# A nanobody interface with a DUF982 protein

The target was a DUF982 domain-containing protein from the Rhizobium/Agrobacterium group.

Target sequence: MRFDMFKSFPTIILVFAEGKDRKVIHTAREAAQLLLKEWPTDDGEEFLTAVSICLEVLTGESEPEKLHEAIVRAAYEAGIAAITTDNRLGIFRIYPVSEAR

Starting nanobody (VHH), numbered sequentially along the chain: QVQLVESGGGLVQPGGSLRLSCAASGRPFVFRDALAMAWFRQAPGQGLEAVATIVVVGGSTYYADSVKGRFTISRDNSKNTLYLQMNSLRAEDTAVYYCAAASDDYPLRLYWGQGTLVTVSS

The predicted pose of the binder on its target:
């Protein structure tokens, strides 16, 4: 199959605006659109790392699993809650925002 | 048709410097409309590594830990060109270097070039 850009990682649900806005991603293209067009920051170290890994994966030469963890770290840095799933096991993992102040 | 063409590679001694250039041709919007631009490298027998990235909004830059302080990414929109200044080169910097641009197309598209070889050797 020539169009491996549809390879997916386990679904990530990102929760913005205090739970009022949700974005669901599972591919590097969806992640890149979210990071480059809708992210609330543009200069965080984890954000920039996630952008770089996204672009790597979009080449078709790198595995999308690298991006999964990078997005979760970028979300934590930006104060965005993340929910990840493993549909084979029905397991959800919740990454809450920082509880400081 | 968009063409990204890297240049400036070659053989250099350890401790030396090179400046890579990446020109975009064909469609005039590649760097003007880009959301992010980057340099990747691929060493022999290794995977692809992002070494430097610019996020266009805000102008923030990222560097891999292995190149921080030695490499500088920059661009010149008036010349539609992306640059990588590489200083204090080491043998482990030997790789094919590719430039890339993520454009605000629908759907979002990544453009990248054919690469330019950098060899750092005594």
């Amino acid at each position: 199959m020539r169009f491996d850009m549809f390879k997916s990682f386990p679904t990530i649900i990102l929760v913005f605006a205090e739970g009022k806005d949700r974005k669901v991603i599972h591919t590097a293209r969806e992640a890149a659109q979210l990071l480059l067009k809708e992210w609330p920051t543009d200069d965080g170290e984890e954000f920039l790392t996630a952008v770089s890994i996204c672009l790597e994966v979009l080449t078709g030469e790198s595995e999308p699993e690298k991006l999964h963890e990078a997005i979760v770290r970028a979300a934590y840095e930006a104060g965005i809650a993340a929910i990840t799933t493993d549909n084979r096991l029905g397991i959800f993992r919740i990454y809450p925002v920082s509880e400081a102040r | 048709q968009v063409q990204l063409v890297e240049s400036g590679g070659g053989l250099v001694q350890p401790g030396g410097s090179l400046r890579l250039s990446c020109a975009a041709s064909g469609r005039p919007f590649v760097f003007r409309d880009a959301l992010a631009m980057a340099w990747f490298r691929q060493a022999p027998g290794q995977g692809l590594e992002a070494v430097a990235t610019i996020v266009v909004v805000g102008g923030s830059t990222y560097y891999a830990d292995s190149v921080k302080g030695r490499f500088t990414i920059s661009r010149d929109n008036s010349k539609n060109t992306l640059y990588l200044q590489m200083n204090s080169l080491r043998a482990e910097d030997t790789a094919v270097y590719y430039c890339a641009a993520a454009s605000d197309d629908y759907p979002l598209r990544l453009y990248w070039g054919q690469g330019t070889l950098v060899t750092v050797s005594s």

All structures and binding outcomes described here were predicted by computer, and none was measured.

## CDR3 and CDR2 on the target's helical face

With L110I in CDR3, the binder's predicted hold on the target loosened greatly, so the starting design remained the parent sequence, the best so far and the basis for the next swap. Binder L110 had packed against target L55, L58 and T59, whereas the isoleucine variant could not be placed with confidence. Isoleucine is just as hydrophobic but branches closer to the backbone, which suggested that shape mattered here.

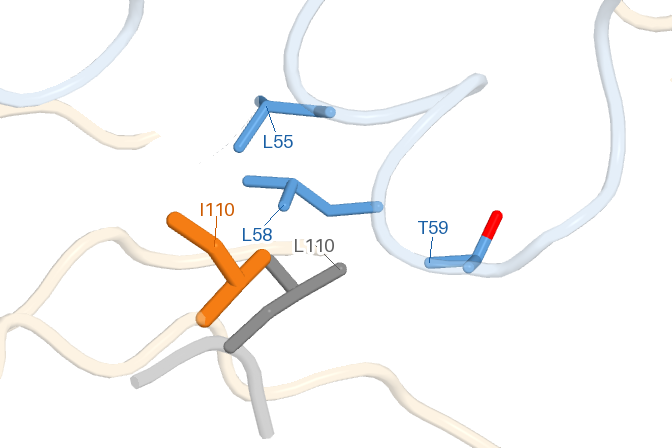
The L110I swap, with the old side chain in gray, the new one in orange and target L55, L58 and T59 in blue. In every panel, a dashed line is a polar contact in that particular model; the text counts only contacts that most of the models share.

Benchmarked against the parent sequence, the Y62I variant ranked lower for predicted binding and was set aside. The CDR2 tyrosine had lain across target L48, T49 and S52, and no dependable geometry emerged for its replacement. A compact aliphatic group probably could not cover the same stretch of helix as a broad ring.

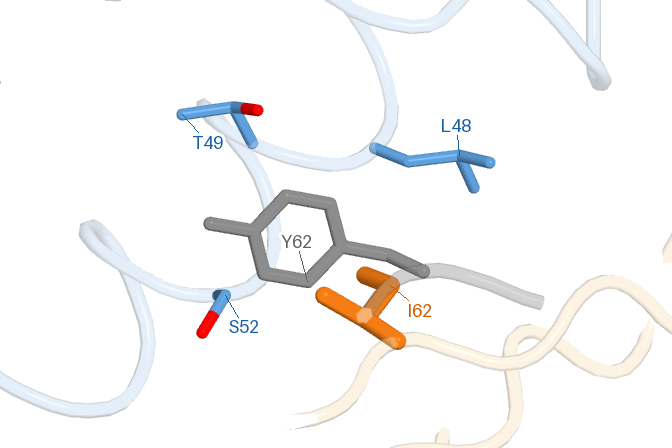
The Y62I swap beside target L48, T49 and S52.

When T53Y was introduced in CDR2, the computed verdict for binding was severe impairment, and threonine stayed. Binder T53 had formed a hydrogen bond with target S52. The variant's contacts were uncertain, but tyrosine carries its hydroxyl much farther from the backbone and probably could not fit where the short threonine had.

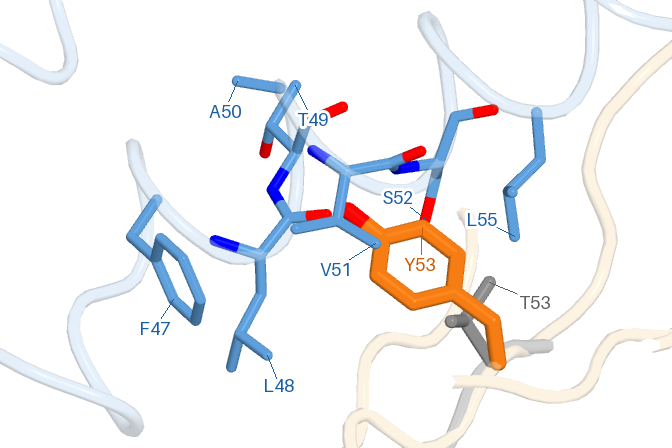
The T53Y variant laid onto the parent's pose, near target F47, L48, V51, S52 and L55.

There was reason to expect that S60K and T61Y together made binding much weaker, and neither was kept. In CDR2, S60 had hydrogen-bonded to the backbone of target D42 and rested against target D43 and L48, while T61 only grazed that leucine. Lysine might seem suited to such acidic neighbors, but the variant found no reliable pose. Loss of the short-range serine bond was a plausible cause, although the swaps were not separated.

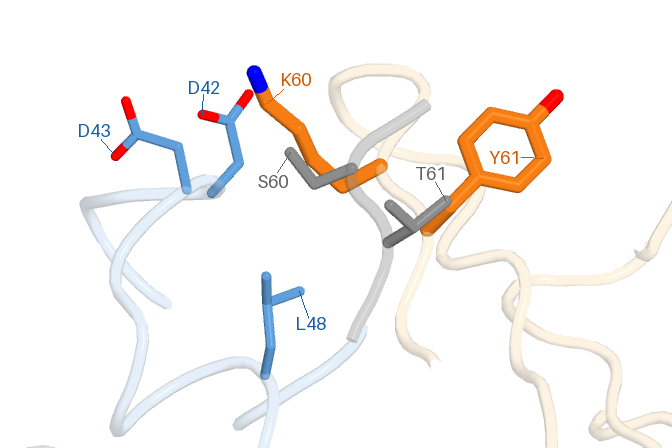
The S60K and T61Y swaps with target D42, D43 and L48.

In the variant combining T53S and R109Q, predicted recognition of the target was far poorer, and the parent sequence stood. Serine retained a hydroxyl like the one that had bonded to target S52 but lacked threonine's methyl group. Binder R109, in CDR3, had made no consistent target contact, though it might have supported its own loop. Without a trustworthy pose, the loss could not be assigned to either swap.

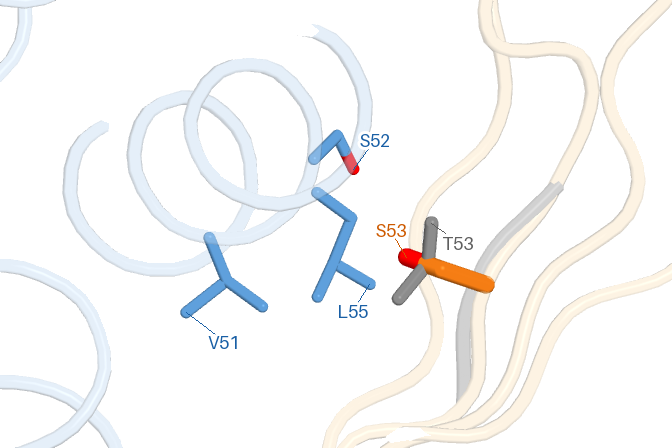
The T53S swap, with the variant laid onto the parent's pose, near target V51, S52 and L55.

Given V55Y, the variant was expected to fall far short of the parent sequence in binding, and it was dropped. The CDR2 valine had nestled against a hydrophobic patch formed by target F47, L48 and V51. Tyrosine's placement remained unresolved, but its longer, polar-tipped side chain was probably too large for the site.

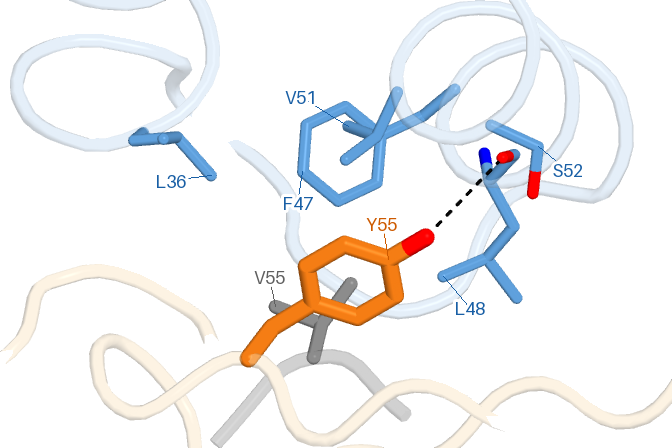
The V55Y swap among target L36, F47, L48, V51 and S52.

With T53F and S60N, the binder's modelled hold loosened sharply, and both were discarded. The pair removed the small hydroxyl side chains that had bonded to target S52 and the backbone of target D42, and no convincing arrangement replaced them. Phenylalanine offers no equivalent bond and asparagine reaches farther than serine, so either could have contributed.

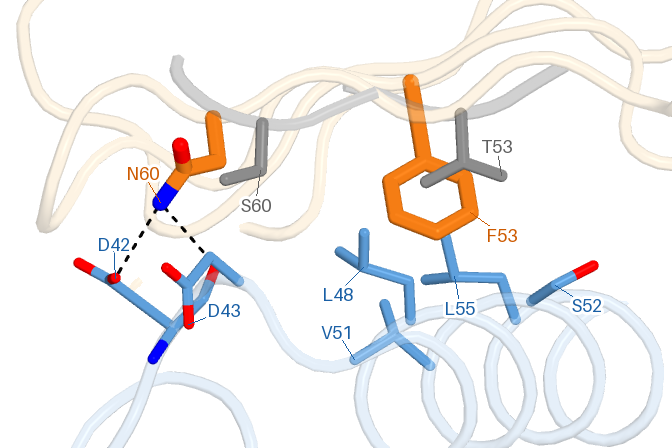
The T53F and S60N swaps with target D42, D43, L48, V51, S52 and L55.

Set against the parent sequence, the T53N variant ranked far lower for predicted binding and was not retained. Asparagine could in principle have replaced threonine's hydrogen bond to target S52, yet the complex was poorly defined. Together with the other swaps at binder position 53, this suggested that the site needed threonine's particular size and shape as well as its polarity.

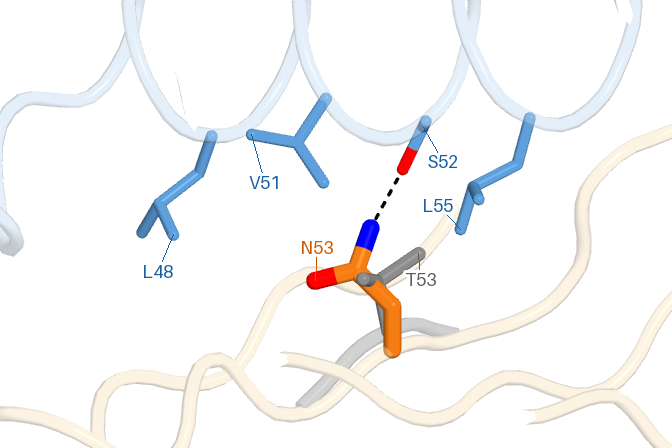
The T53N swap beside target L48, V51, S52 and L55.

When Y62F and D104N were introduced, the predicted verdict was a large impairment, leaving the parent sequence in place. One swap took the hydroxyl from the ring lying on target L48, T49 and S52. The other neutralized the CDR3 aspartate that had formed a salt bridge with target K37. Losing that charge pair was a reasonable explanation, but the new contacts were unclear and a role for the hydroxyl could not be excluded.

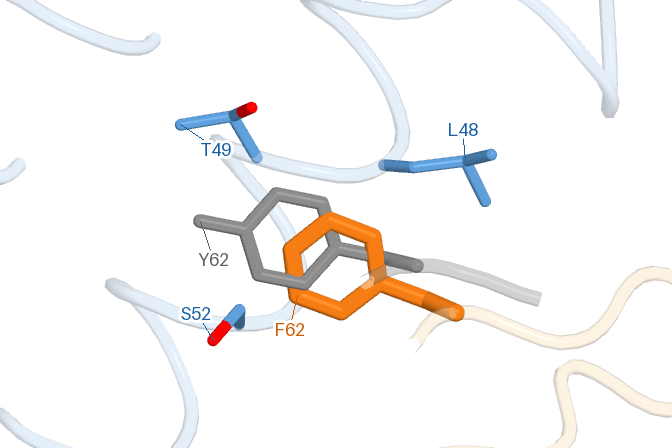
The Y62F swap with target L48, T49 and S52.

There were grounds to expect that L110F made binding much weaker, so leucine was kept. Its packing on target L55, L58 and T59 gave way to an uncertain pose. Since both isoleucine and a rigid aromatic ring fared badly, this patch appeared to select for leucine's shape over hydrophobicity alone.

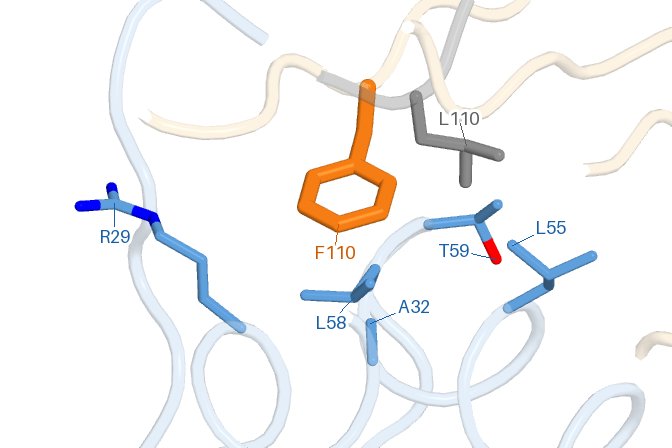
The L110F swap among target R29, A32, L55, L58 and T59.

## CDR1 and the edges of the interface

In the A36S variant, modelled recognition of the target was poorer, and the swap was left behind. The CDR1 alanine had touched target L36, while serine could not be positioned reliably. A hydroxyl beside a leucine may have paid the cost of shedding water without finding a hydrogen-bond partner.

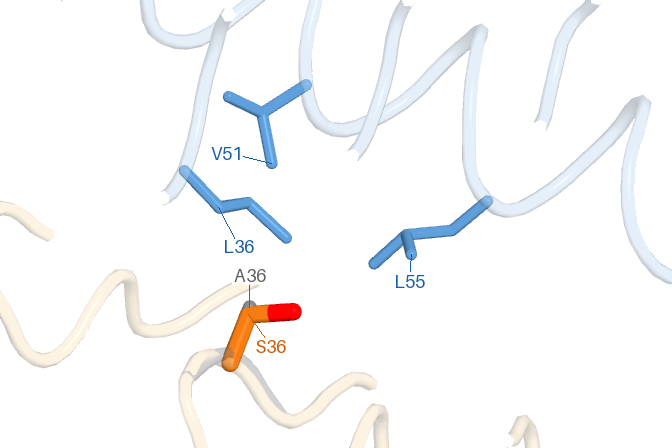
The A36S variant laid onto the parent's pose, near target L36, V51 and L55.

Given P107G in CDR3, the variant was expected to surpass the parent sequence in binding, and it became the new parent. Proline had leaned on target R29, whereas glycine made a backbone hydrogen bond to target Q33. Elsewhere, the backbone bond from binder A50 to target E56 was lost. Glycine's flexibility may have let the loop settle more favorably, although this exchange of contacts did not clearly explain the gain.

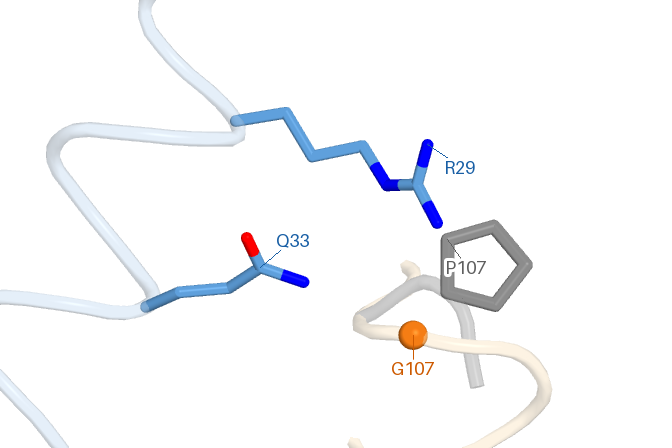
The P107G swap beside target R29 and Q33.

With T61W added to this parent, the predicted hold on the target loosened greatly, and the swap was rejected. Binder T61 had only brushed target L48, and the variant yielded no credible pose. So marginal a contact did not explain the loss. A bulky ring might have disturbed CDR2 itself, which would also fit the earlier variant containing T61Y.

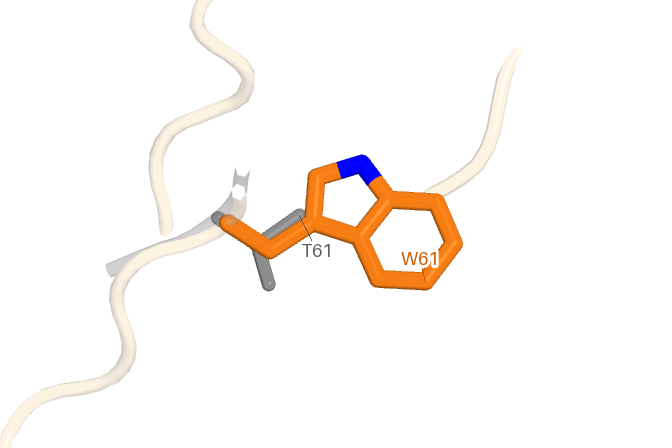
The T61W swap, with no target residue close enough to be drawn.

Benchmarked against the parent sequence, the A38I variant ranked about equally for predicted binding and was not carried forward. The CDR1 alanine had scarcely reached target L55, while isoleucine packed against both target S52 and L55. The backbone bond of binder G107 also moved from target Q33 to K37. There seemed to be room for a larger side chain, but the extra contact brought no clear benefit.

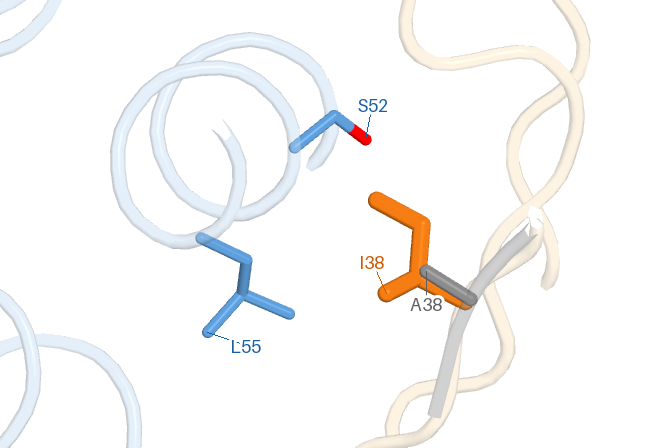
The A38I swap with target S52 and L55.

When A36V was introduced, the computed verdict was severe impairment, and alanine stayed. Its methyl group had met target L36, and although valine was chemically suited to that neighbor, the variant had no well-defined binding geometry. Serine and valine are both larger than alanine, so limited space offered the simplest account of both results.

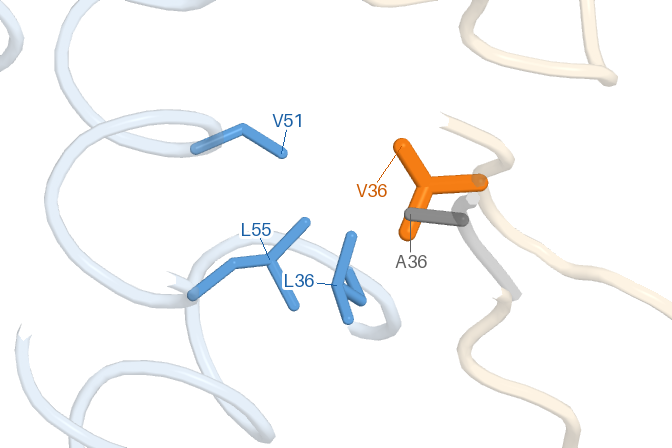
The A36V swap among target L36, V51 and L55.

## CDR3 and the tip of CDR2

There was reason to expect that Y106N with G107W made binding weaker, and the pair was not adopted. In the parent sequence, backbone hydrogen bonds had linked binder Y106 to target R29 and binder G107 to target Q33. Afterward, N106 had no lasting contact and W107 lay against target R29. The new packing apparently did not make up for the lost bonds or loop freedom, though each swap's share was unknown.

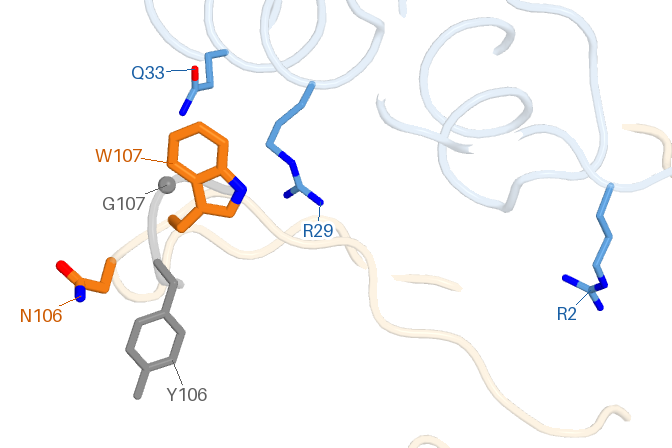
The G107W and Y106N swaps with target R2, R29 and Q33.

In the A102L variant, predicted recognition of the target was better, and the swap joined P107G in the parent sequence. The CDR3 alanine had made only glancing contact with target L36 and L55, whereas leucine packed against L55. Binder A50 regained its backbone bond to target E56 and also packed against it. Meanwhile, binder L35 lost contact with target K37, and binder G107 lost its bond to target Q33. Better filling of a hydrophobic gap probably contributed to the gain.

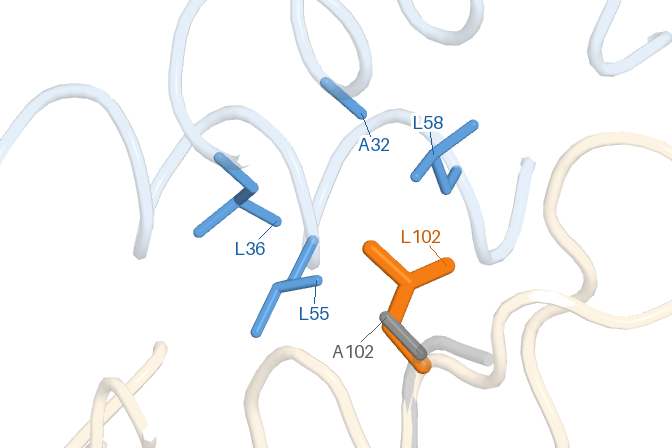
The A102L swap among target A32, L36, L55 and L58.

Given G58K and L108K, the variant was expected to fall far short of the parent sequence in binding, and neither swap was kept. Binder G58 in CDR2 had only skimmed target D42, while L108 in CDR3 had rested on target A32 and Q33. Neither lysine could be located with confidence. Placing a charge at a packing site might have been costly, as might replacing a loop glycine.

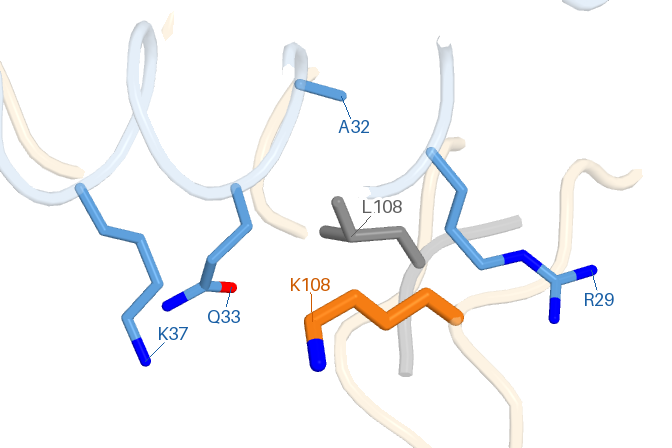
The L108K swap near target R29, A32, Q33 and K37.

With V57R and G107P, the binder's predicted hold on the target tightened, and both swaps were kept. In CDR2, V57 had hardly reached target D42, whereas arginine formed a salt bridge with it and hydrogen-bonded to the backbone of target W39 and T41. The restored P107 packed against target R29 in place of glycine's backbone bond to that residue, and binder L108 took over from Y106 in making a backbone bond to it. Arginine's reach and charge plausibly suited the acidic target loop, but its contribution was not isolated from proline's.

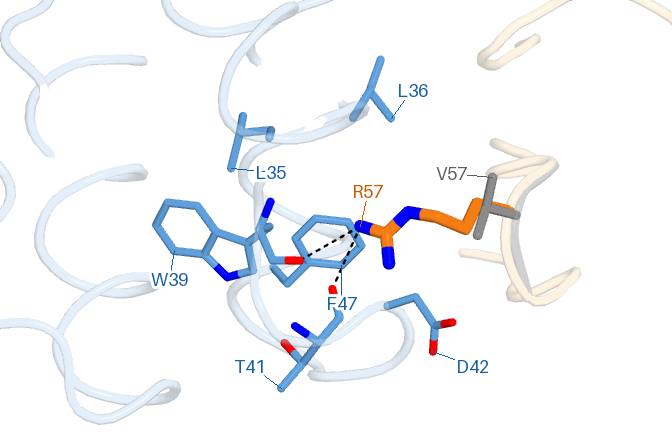
The V57R swap with target L35, L36, W39, T41, D42 and F47.

## The whole interface

The best design overall differed from the start by V57R and A102L, since position 107 had returned to proline. It ranked far above the start for predicted binding, and its interface was modelled with confidence.

Final sequence: QVQLVESGGGLVQPGGSLRLSCAASGRPFVFRDALAMAWFRQAPGQGLEAVATIVVRGGSTYYADSVKGRFTISRDNSKNTLYLQMNSLRAEDTAVYYCAALSDDYPLRLYWGQGTLVTVSS

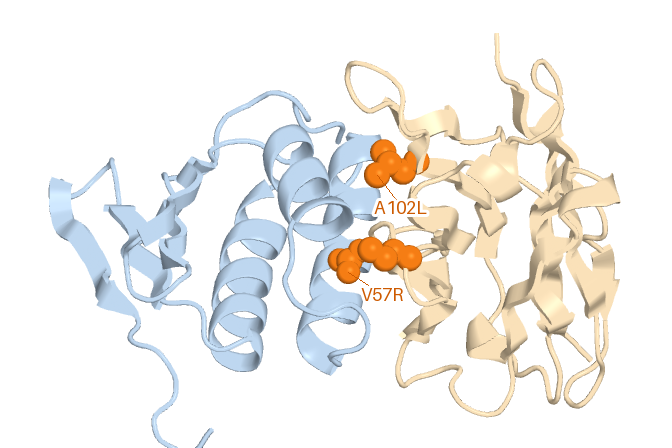
The final complex, with the target in pale blue, the binder in pale orange and the side chains changed by V57R and A102L as orange spheres.

The predictions favored closely fitted side chains along the target helix running through F47 to T59. In CDR2, this meant a compact hydrophobic V55 against target F47, L48 and V51, a threonine at 53 bonded to target S52, and a tyrosine at 62 across target L48, T49 and S52. In CDR3, it meant leucines at 102 and 110, covering target L55, L58 and T59. Binder framework residues F40, L48, A50 and W112 extended this surface, and binder K68 paired with target E45, although none of these was varied.

On the neighboring helix, the favored binder placed a small A36 against target L36, P107 against target R29, L108 against target A32 and Q33, and an acidic D104 opposite target K37. At the target loop around D42, it offered a long, positive R57 and a short, hydrogen-bonding S60. Support for R57, S60, D104 and L108 came only from paired swaps, and either glycine or proline appeared workable at 107.

The predictions disfavored aromatic bulk at binder positions 53, 55, 61 and 110, and enlargement of A36. Even conservative swaps such as L110I were costly where the fit was already close. The larger side chains in the favored design sat where the original residue had barely reached the target, and they matched the local chemistry, with leucine facing a hydrophobic patch and arginine facing an acidic loop.